# Editing an antibody Fv against a Burkholderiaceae copper chaperone

The starting design is an antibody Fv that sits across loops and neighbouring helical segments of its target, a copper chaperone from Burkholderiaceae, making most of its contacts through VH. All structures and outcomes described here are predictions from a structural model and have not been verified by measurement.

Target sequence: MEFLLDHALDDEAARAVKHEIWRVDPDAKVQIDRATSRVTVDSWLFPEEFVVAFEDAGFTVRINDH

Starting design: VH: EVQLVESGGGLVQPGGSLRLSCAASGFTISNAYIHWVRQSPGKGLEWVARIYPNVGITRYADSVKGRFTISADTSKNTAYLQMNSLRAEDTAIYYCSRTERSKDKRIDYWGQGTLVTVSS VL: DIQMTQSPILLSASVGDRVTITCRASQDIKNYLAWYQQRTNGSPRLLIYSASNLQSGVPSRFSGSRSGTDFTLTISSLQPEDIADYYCQQYFTSLYTFGAGTKVEIK

Computed backbone of the complex, before any changes:
Amino acid sequence: MEFLLDHALDDEAARAVKHEIWRVDPDAKVQIDRATSRVTVDSWLFPEEFVVAFEDAGFTVRINDH
Amino acid sequence: EVQLVESGGGLVQPGGSLRLSCAASGFTISNAYIHWVRQSPGKGLEWVARIYPNVGITRYADSVKGRFTISADTSKNTAYLQMNSLRAEDTAIYYCSRTERSKDKRIDYWGQGTLVTVSS
Amino acid sequence: DIQMTQSPILLSASVGDRVTITCRASQDIKNYLAWYQQRTNGSPRLLIYSASNLQSGVPSRFSGSRSGTDFTLTISSLQPEDIADYYCQQYFTSLYTFGAGTKVEIK
Repeated sequence: MEFLLDHALDDEAARAVKHEIWRVDPDAKVQIDRATSRVTVDSWLFPEEFVVAFEDAGFTVRINDH
Repeated sequence: EVQLVESGGGLVQPGGSLRLSCAASGFTISNAYIHWVRQSPGKGLEWVARIYPNVGITRYADSVKGRFTISADTSKNTAYLQMNSLRAEDTAIYYCSRTERSKDKRIDYWGQGTLVTVSS
Repeated sequence: DIQMTQSPILLSASVGDRVTITCRASQDIKNYLAWYQQRTNGSPRLLIYSASNLQSGVPSRFSGSRSGTDFTLTISSLQPEDIADYYCQQYFTSLYTFGAGTKVEIK
């Protein structure tokens, strides 16, 4: 699944994003493309579970379908 | 062994309320989706609601939004369905079910169900 | 919502017959389809997941297949204990939907 954040990610924001994802699913595999503000998550959960975690961390996020 | 035990069903008048419980054992509900699925007389199965207790995120079928609330108490390993403003069409057997951590999101266990009857 | 159209509604067959139940999805759901059995006074039991994978403890006479959006549950040799209602279910989206069910009976 892929998420698009509304602003570029520095090192601190990228760590915060990974922490929020791993708080929801500690076994998730996470890839961050900081140049495009795209986050790829390999998880057993539906994407909606991560949207709430991102929003709780102060990110505005869209599910990039497909 | 994995078990899901529903309770709290009964007879209620239209506009009334009931609270269903789903006691889980043999696994930890925080690592699963917990669903409520109902089966009405003469009809098939209808998914009603789910919760992911680790984060507390919920989803509802359109037919119950605003009337039903799913919740969980991970310290009791128990999920709940609060049903308000009940209607005759809510009459059904209510099953608790789970989707556990796996590569797919299948429902792999169902409880025995609890009957809710909404009648004057 | 993804609609699951299940057929037939009622199936009468003899012991030993090959039985086929069909489920059609209103859109592509890939292989995210399950089949459930429900005996009288029982709860649903998972038979098949991922369209064709047999759940542990389910007899090998049960099988599932997919062709595009058409899914099939097959019982290769119907047994008396297979009298039940059968449901398909998609889990491609988080808004799960079920077929209307197929009642299987012995004639």

Numbering is sequential along each chain. Binder residues carry the label VH or VL, and unlabelled residues belong to the target.

VH Y33, in CDR-H1, lies against the target's W44, L45, F46 and E49, hydrogen bonding to E49 and the backbone of F46. In CDR-H2, VH Y52 and VH V55 cover V24, VH I57 rests on E49 and V52, and VH R50 and VH R59 form salt bridges with E49 and E48, respectively. From CDR-H3, VH R101 pairs with D25 and D27, while VH K105 runs along W44 to F46. CDR-L3 meets F46 through VL S94 and VL Y96.

## VH I57→L and VL S94→G

When it comes to VH I57→L with VL S94→G, predicted binding stays about where it was. The leucine still touches E49 but no longer V52. The glycine gives up the serine's contact with F46, yet hydrogen bonds to E48 through its backbone. Nearby, VH R59 trades its salt bridge with E48 for packing and a bond to that residue's backbone, VH R50 gains contact with F46, and CDR-H2 loosens around V24. Gains and losses appear to cancel, and the starting design is kept.

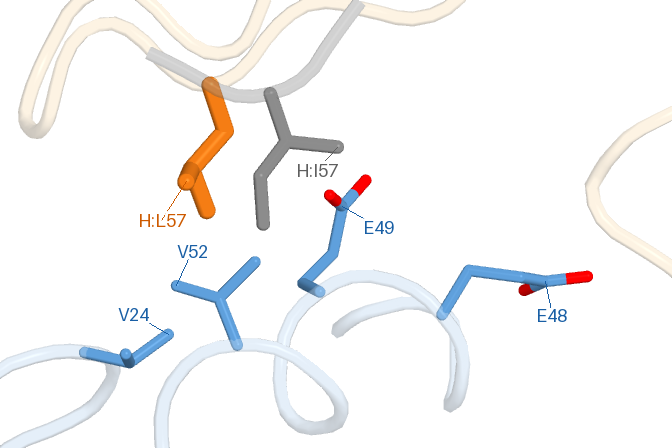
VH I57→L beside target V24, E48, E49 and V52, with the old side chain gray, the new one orange and the target's residues blue. These views use one predicted model apiece and draw its polar contacts as dashes; some don't hold up in repeat predictions, and the text doesn't count them.

## VH Y52→W and VH I57→Y

In simulations of the complex, the variant with VH Y52→W and VH I57→Y binds about as favorably as the best design so far. The pose shifts, however. The tryptophan leaves the tyrosine's site on V24, W44 and L45 for E48, E49 and V52, and the new VH Y57 lies on E48 and V51. VH Y33 loses its hold on W44, L45 and the F46 backbone, while VH R50 gains a salt bridge with E48. The larger rings seem to find an alternative fit with no advantage, and neither is kept.

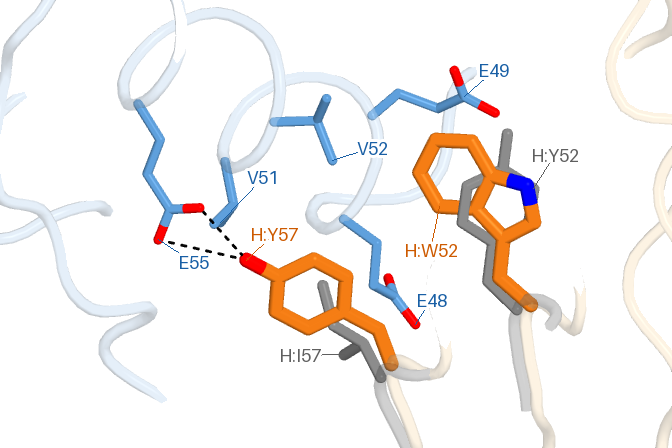
VH Y52→W and VH I57→Y near target E48, E49, V51, V52 and E55, with the old binder laid onto the new pose.

## VH R59→I and VL S94→D

Within the binder, the pair VH R59→I and VL S94→D decreases predicted affinity. Both original residues engage E48, the arginine by a salt bridge and the serine by a hydrogen bond. The variant cannot be placed reliably, so its contacts are unknown. Removing a positive charge and adding a negative one beside a glutamate is plausibly unfavorable, though the share of each edit is unclear. Both are dropped.

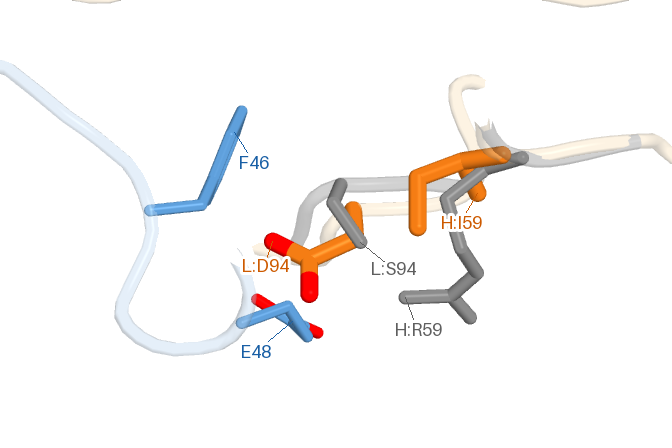
VL S94→D and VH R59→I near target F46 and E48, with the variant laid onto the earlier design's pose.

## VH I57→T

With VH I57→T, the binder is predicted to hold the target more firmly. Isoleucine offers only hydrocarbon to E49 and V52, whereas threonine, also branched, has a hydroxyl that hydrogen bonds to E49. VH K105 also gains packing against W44. A small polar group probably suits the carboxylate better than a nonpolar one does. This variant becomes the best design so far.

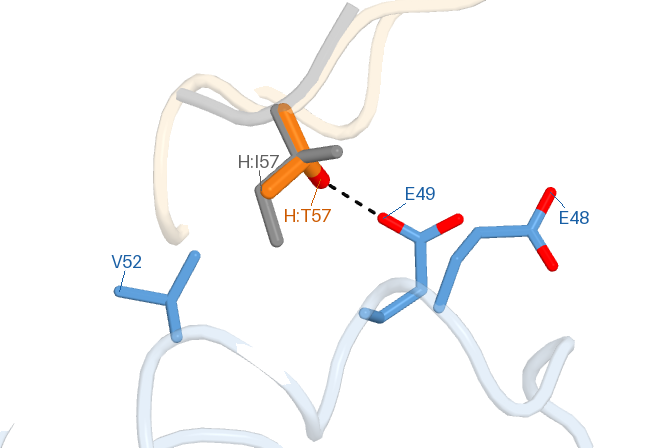
VH I57→T beside target E48, E49 and V52.

## VH V55→T

When VH V55→T is introduced into the best design so far, modelled binding is weakened. The threonine touches V24 as the valine does, but VH K105 loses its hydrogen bond to the W44 backbone. Here the hydroxyl replaces a methyl group facing a nonpolar side chain, so it likely sheds water without finding a partner in return. The valine stays.

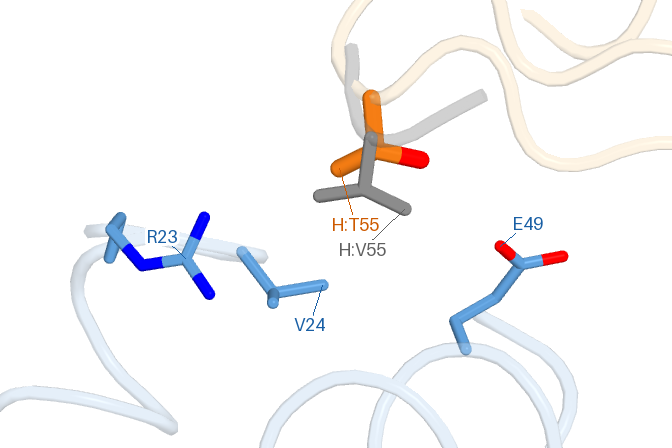
VH V55→T beside target R23, V24 and E49.

## VH N31→S and VH S102→M

The combination of VH N31→S and VH S102→M weakens predicted affinity for the target. These positions, in CDR-H1 and CDR-H3, only graze W44 before and after the edits. The contacts do not explain the loss, and neither edit is carried forward.

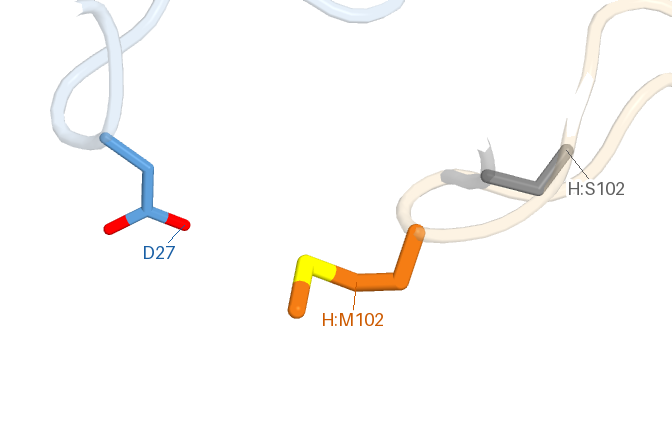
VH S102→M near target D27.

## VH N54→H and VL Y32→D

As for VH N54→H with VL Y32→D, computed binding gets better. The asparagine in CDR-H2 hardly reaches R23 and V24, but the histidine hydrogen bonds to the R23 backbone and leans on V24. VL position 32, in CDR-L1, has no lasting target contact in either form, and VH K105 loses its packing on W44. The histidine's reach is the likelier explanation, although the edits are not tested separately. Both enter the best design so far.

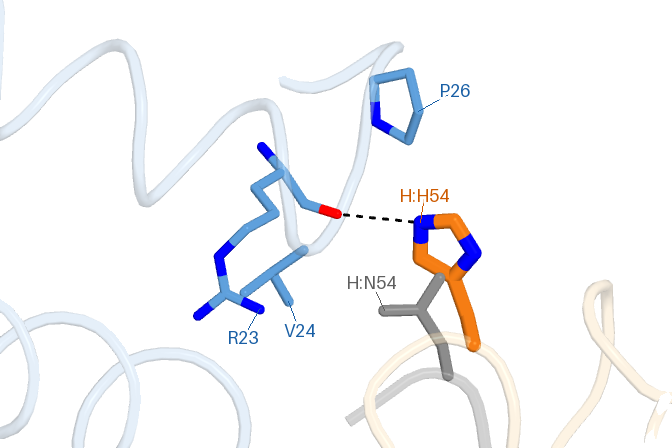
VH N54→H beside target R23, V24 and P26.

## VH Y52→V

In the modelled complex, the VH Y52→V variant binds far less favorably than the best design so far. The tyrosine spans V24, W44, L45 and E49 and hydrogen bonds to the V24 backbone. Valine merely brushes L45 and E49, and VH H54 loses its contacts with R23 and V24 as well. A large ring seems necessary to fill this space and support the neighbouring loop contacts, consistent with tryptophan being tolerated in the earlier, shifted pose. The tyrosine is retained.

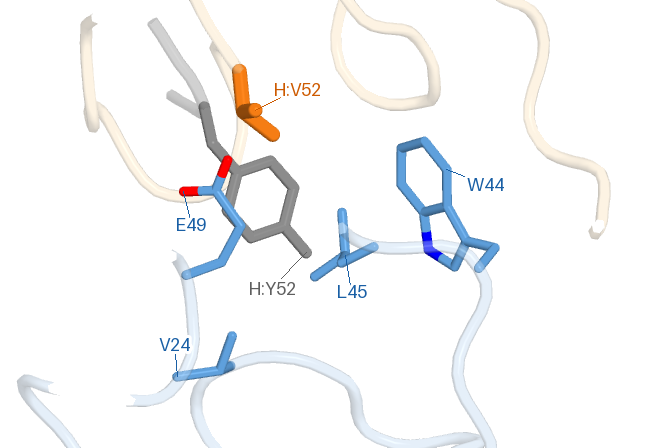
VH Y52→V among target V24, W44, L45 and E49.

## VH Y33→M and VL Y91→L

Together, VH Y33→M and VL Y91→L greatly decrease the binder's expected affinity. Methionine still touches W44 and E49, but loses the tyrosine's packing on L45 and F46 and its hydrogen bonds. VH Y52 slips off E49 and VH K105 off L45, and new contacts from VH K103 to D42 and W44 do not compensate. VL position 91 only skims F46 either way, so losing the ring and hydroxyl of VH Y33 is the probable cause. Both edits are discarded.

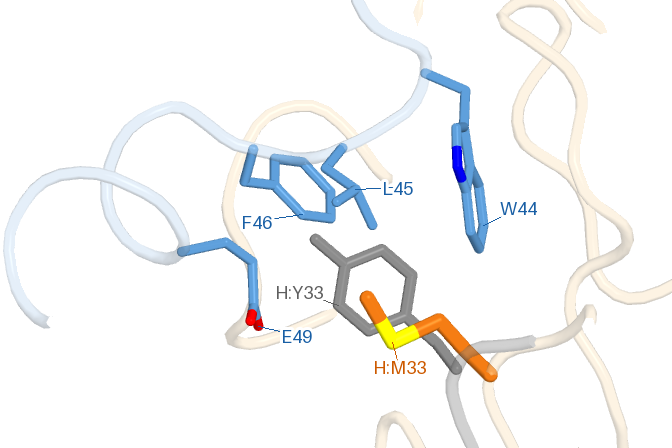
VH Y33→M among target W44, L45, F46 and E49.

## VL Y96→F

With VL Y96→F, the binder is expected to hold the target about as firmly as before. Either ring rests against F46, which suggests that the aromatic surface does the work and the hydroxyl adds little. The best design so far keeps its tyrosine.

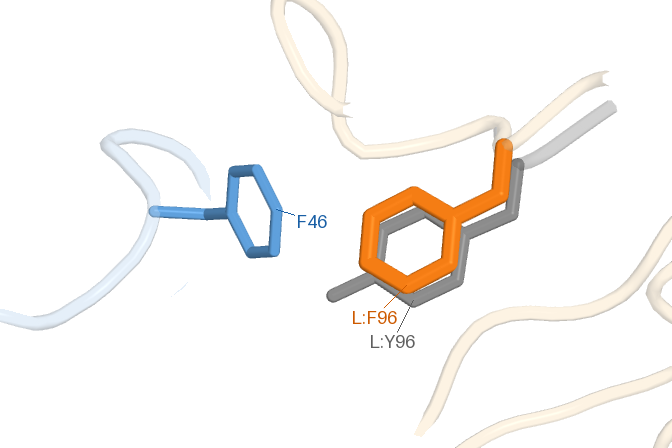
VL Y96→F beside target F46.

## VH Y33→Q and VH R59→Y

When VH Y33→Q and VH R59→Y are introduced, predicted binding is greatly weakened. No dependable pose emerges, so new contacts cannot be described. Glutamine can hydrogen bond but lacks the ring that covers W44, L45 and F46, and tyrosine cannot replace the arginine's salt bridge with E48. Either loss could contribute, and neither edit is kept.

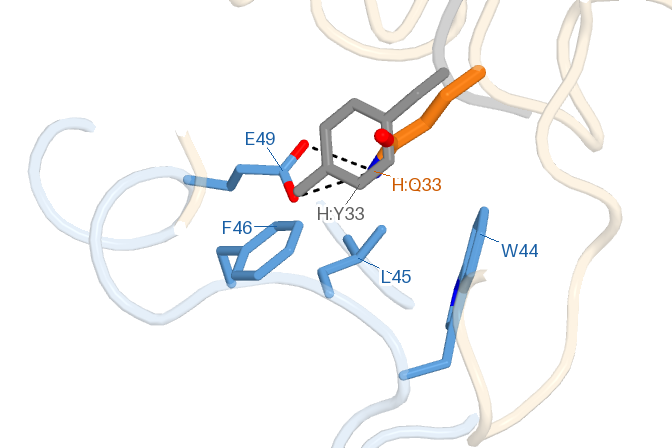
VH Y33→Q with target W44, L45, F46 and E49.

## VH E100→Y and VL F92→N

The pairing of VH E100→Y and VL F92→N improves predicted affinity. Before and after, VH position 100 in CDR-H3 only grazes W44, and VL position 92 in CDR-L3 only grazes F46. VH T57 loses a contact with V52. These contacts do not account for the gain, though removing a negative charge might help against an acidic surface. Both edits join the best design so far.

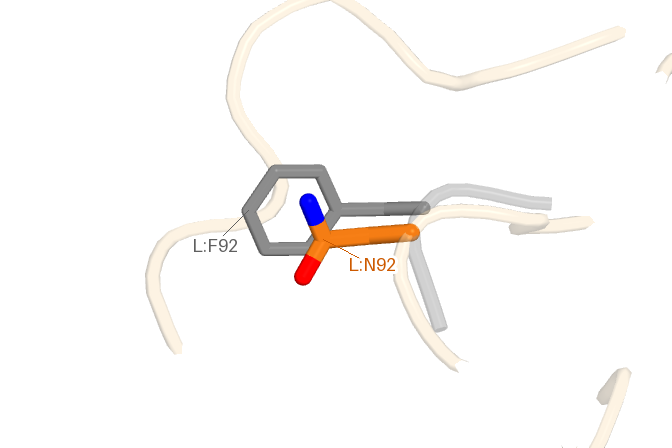
VL F92→N, with no target residue close enough to be drawn.

## VH K103→N

When it comes to VH K103→N, modelled binding stays about the same. Neither side chain makes a steady contact from this CDR-H3 position. VH R101 loses its salt bridge with D25, apparently at little cost. The lysine remains.

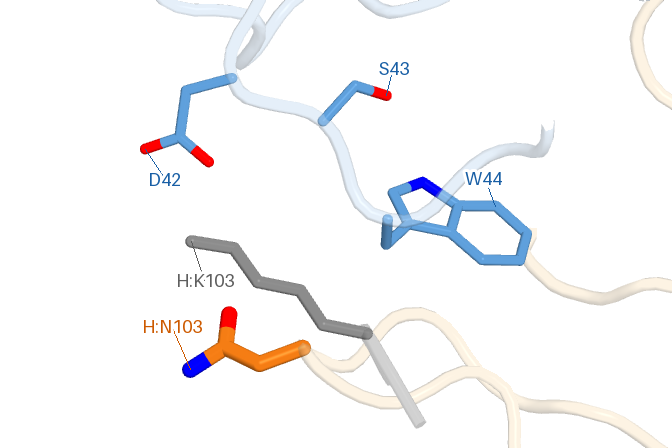
VH K103→N near target D42, S43 and W44.

## VH A32→G and VH Y33→E

In simulations, the variant with VH A32→G and VH Y33→E binds far less favorably than the best design so far. VH position 32 stays on the fringe of W44. The glutamate touches W44 and L45, but loses the tyrosine's hydrogen bonds and brings a negative charge close to E49. VH R101 releases D25, and VH K105 exchanges its bond to the W44 backbone for packing. Repulsion probably compounds the loss of the ring, while glycine may loosen the loop. Both edits are dropped.

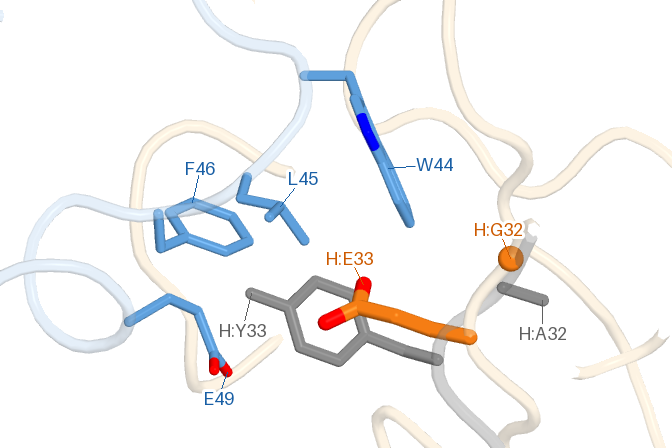
VH Y33→E and VH A32→G near target W44, L45, F46 and E49.

## VH S102→E

Within the binder, VH S102→E does not appreciably alter predicted affinity. The serine scarcely touches W44, and the glutamate comes near the like charge of D27. At this edge of the interface, water may screen the repulsion. The serine is kept.

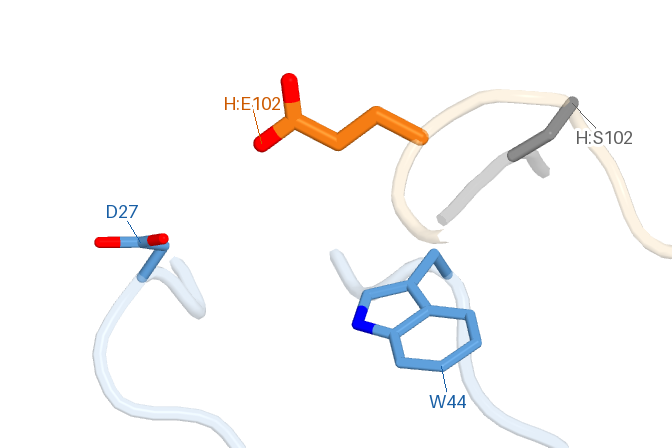
VH S102→E near target D27 and W44.

## VH R59→K and VH T99→N

With VH R59→K and VH T99→N, the binder is predicted to hold the target about as firmly. Lysine preserves the salt bridge with E48, suggesting that either positive side chain serves. VH position 99 makes only glancing contact with W44 in both forms. Neither edit is adopted.

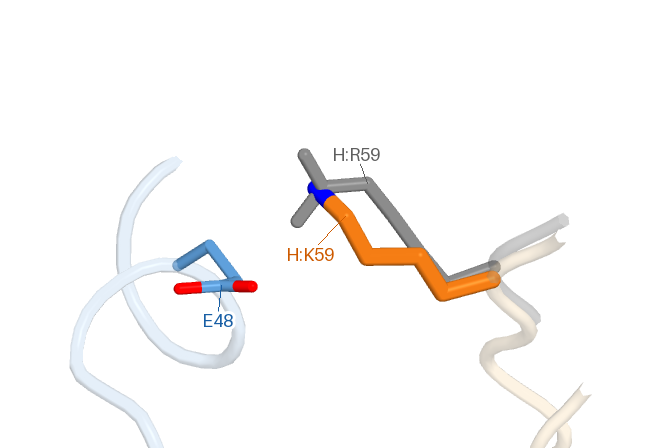
VH R59→K beside target E48.

## The final design

The best design overall carries VH N54→H, VH I57→T, VH E100→Y, VL Y32→D and VL F92→N. It is predicted to bind far better than the starting design, with a confidently modelled interface.

Final design: VH: EVQLVESGGGLVQPGGSLRLSCAASGFTISNAYIHWVRQSPGKGLEWVARIYPHVGTTRYADSVKGRFTISADTSKNTAYLQMNSLRAEDTAIYYCSRTYRSKDKRIDYWGQGTLVTVSS VL: DIQMTQSPILLSASVGDRVTITCRASQDIKNDLAWYQQRTNGSPRLLIYSASNLQSGVPSRFSGSRSGTDFTLTISSLQPEDIADYYCQQYNTSLYTFGAGTKVEIK

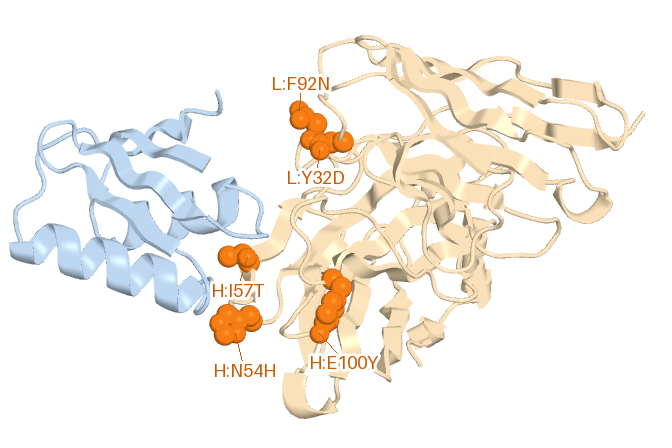
The whole final complex, with the target pale blue, the binder pale orange and side chains that differ from the start shown as orange spheres.

## What this target wants from a binder

The predictions favor aromatic cover for the nonpolar patch formed by V24, W44, L45 and F46. VH Y33 and VH Y52 carry this interface, combining broad rings with hydrogen bonds. Every variant replacing either with a nonaromatic residue fares far worse, although only VH Y52→V is tested alone. VL position 96 accepts tyrosine or phenylalanine against F46, and VH position 55 prefers valine to threonine against V24.

Around that patch, the predictions favor polar partners: threonine at VH 57 for E49, arginine or lysine at VH 59 for E48, and probably histidine at VH 54 for the R23 backbone. VH R101, paired with D25 and D27, and VH K105, along W44 to F46, persist but are never edited themselves.

The changes to avoid are shrinking the central rings, setting a hydroxyl against V24 at VH 55, and probably placing acidic residues beside E48 or E49. An acid is tolerated at the rim near D27, but other peripheral edits move predicted binding in both directions for reasons the contacts do not reveal.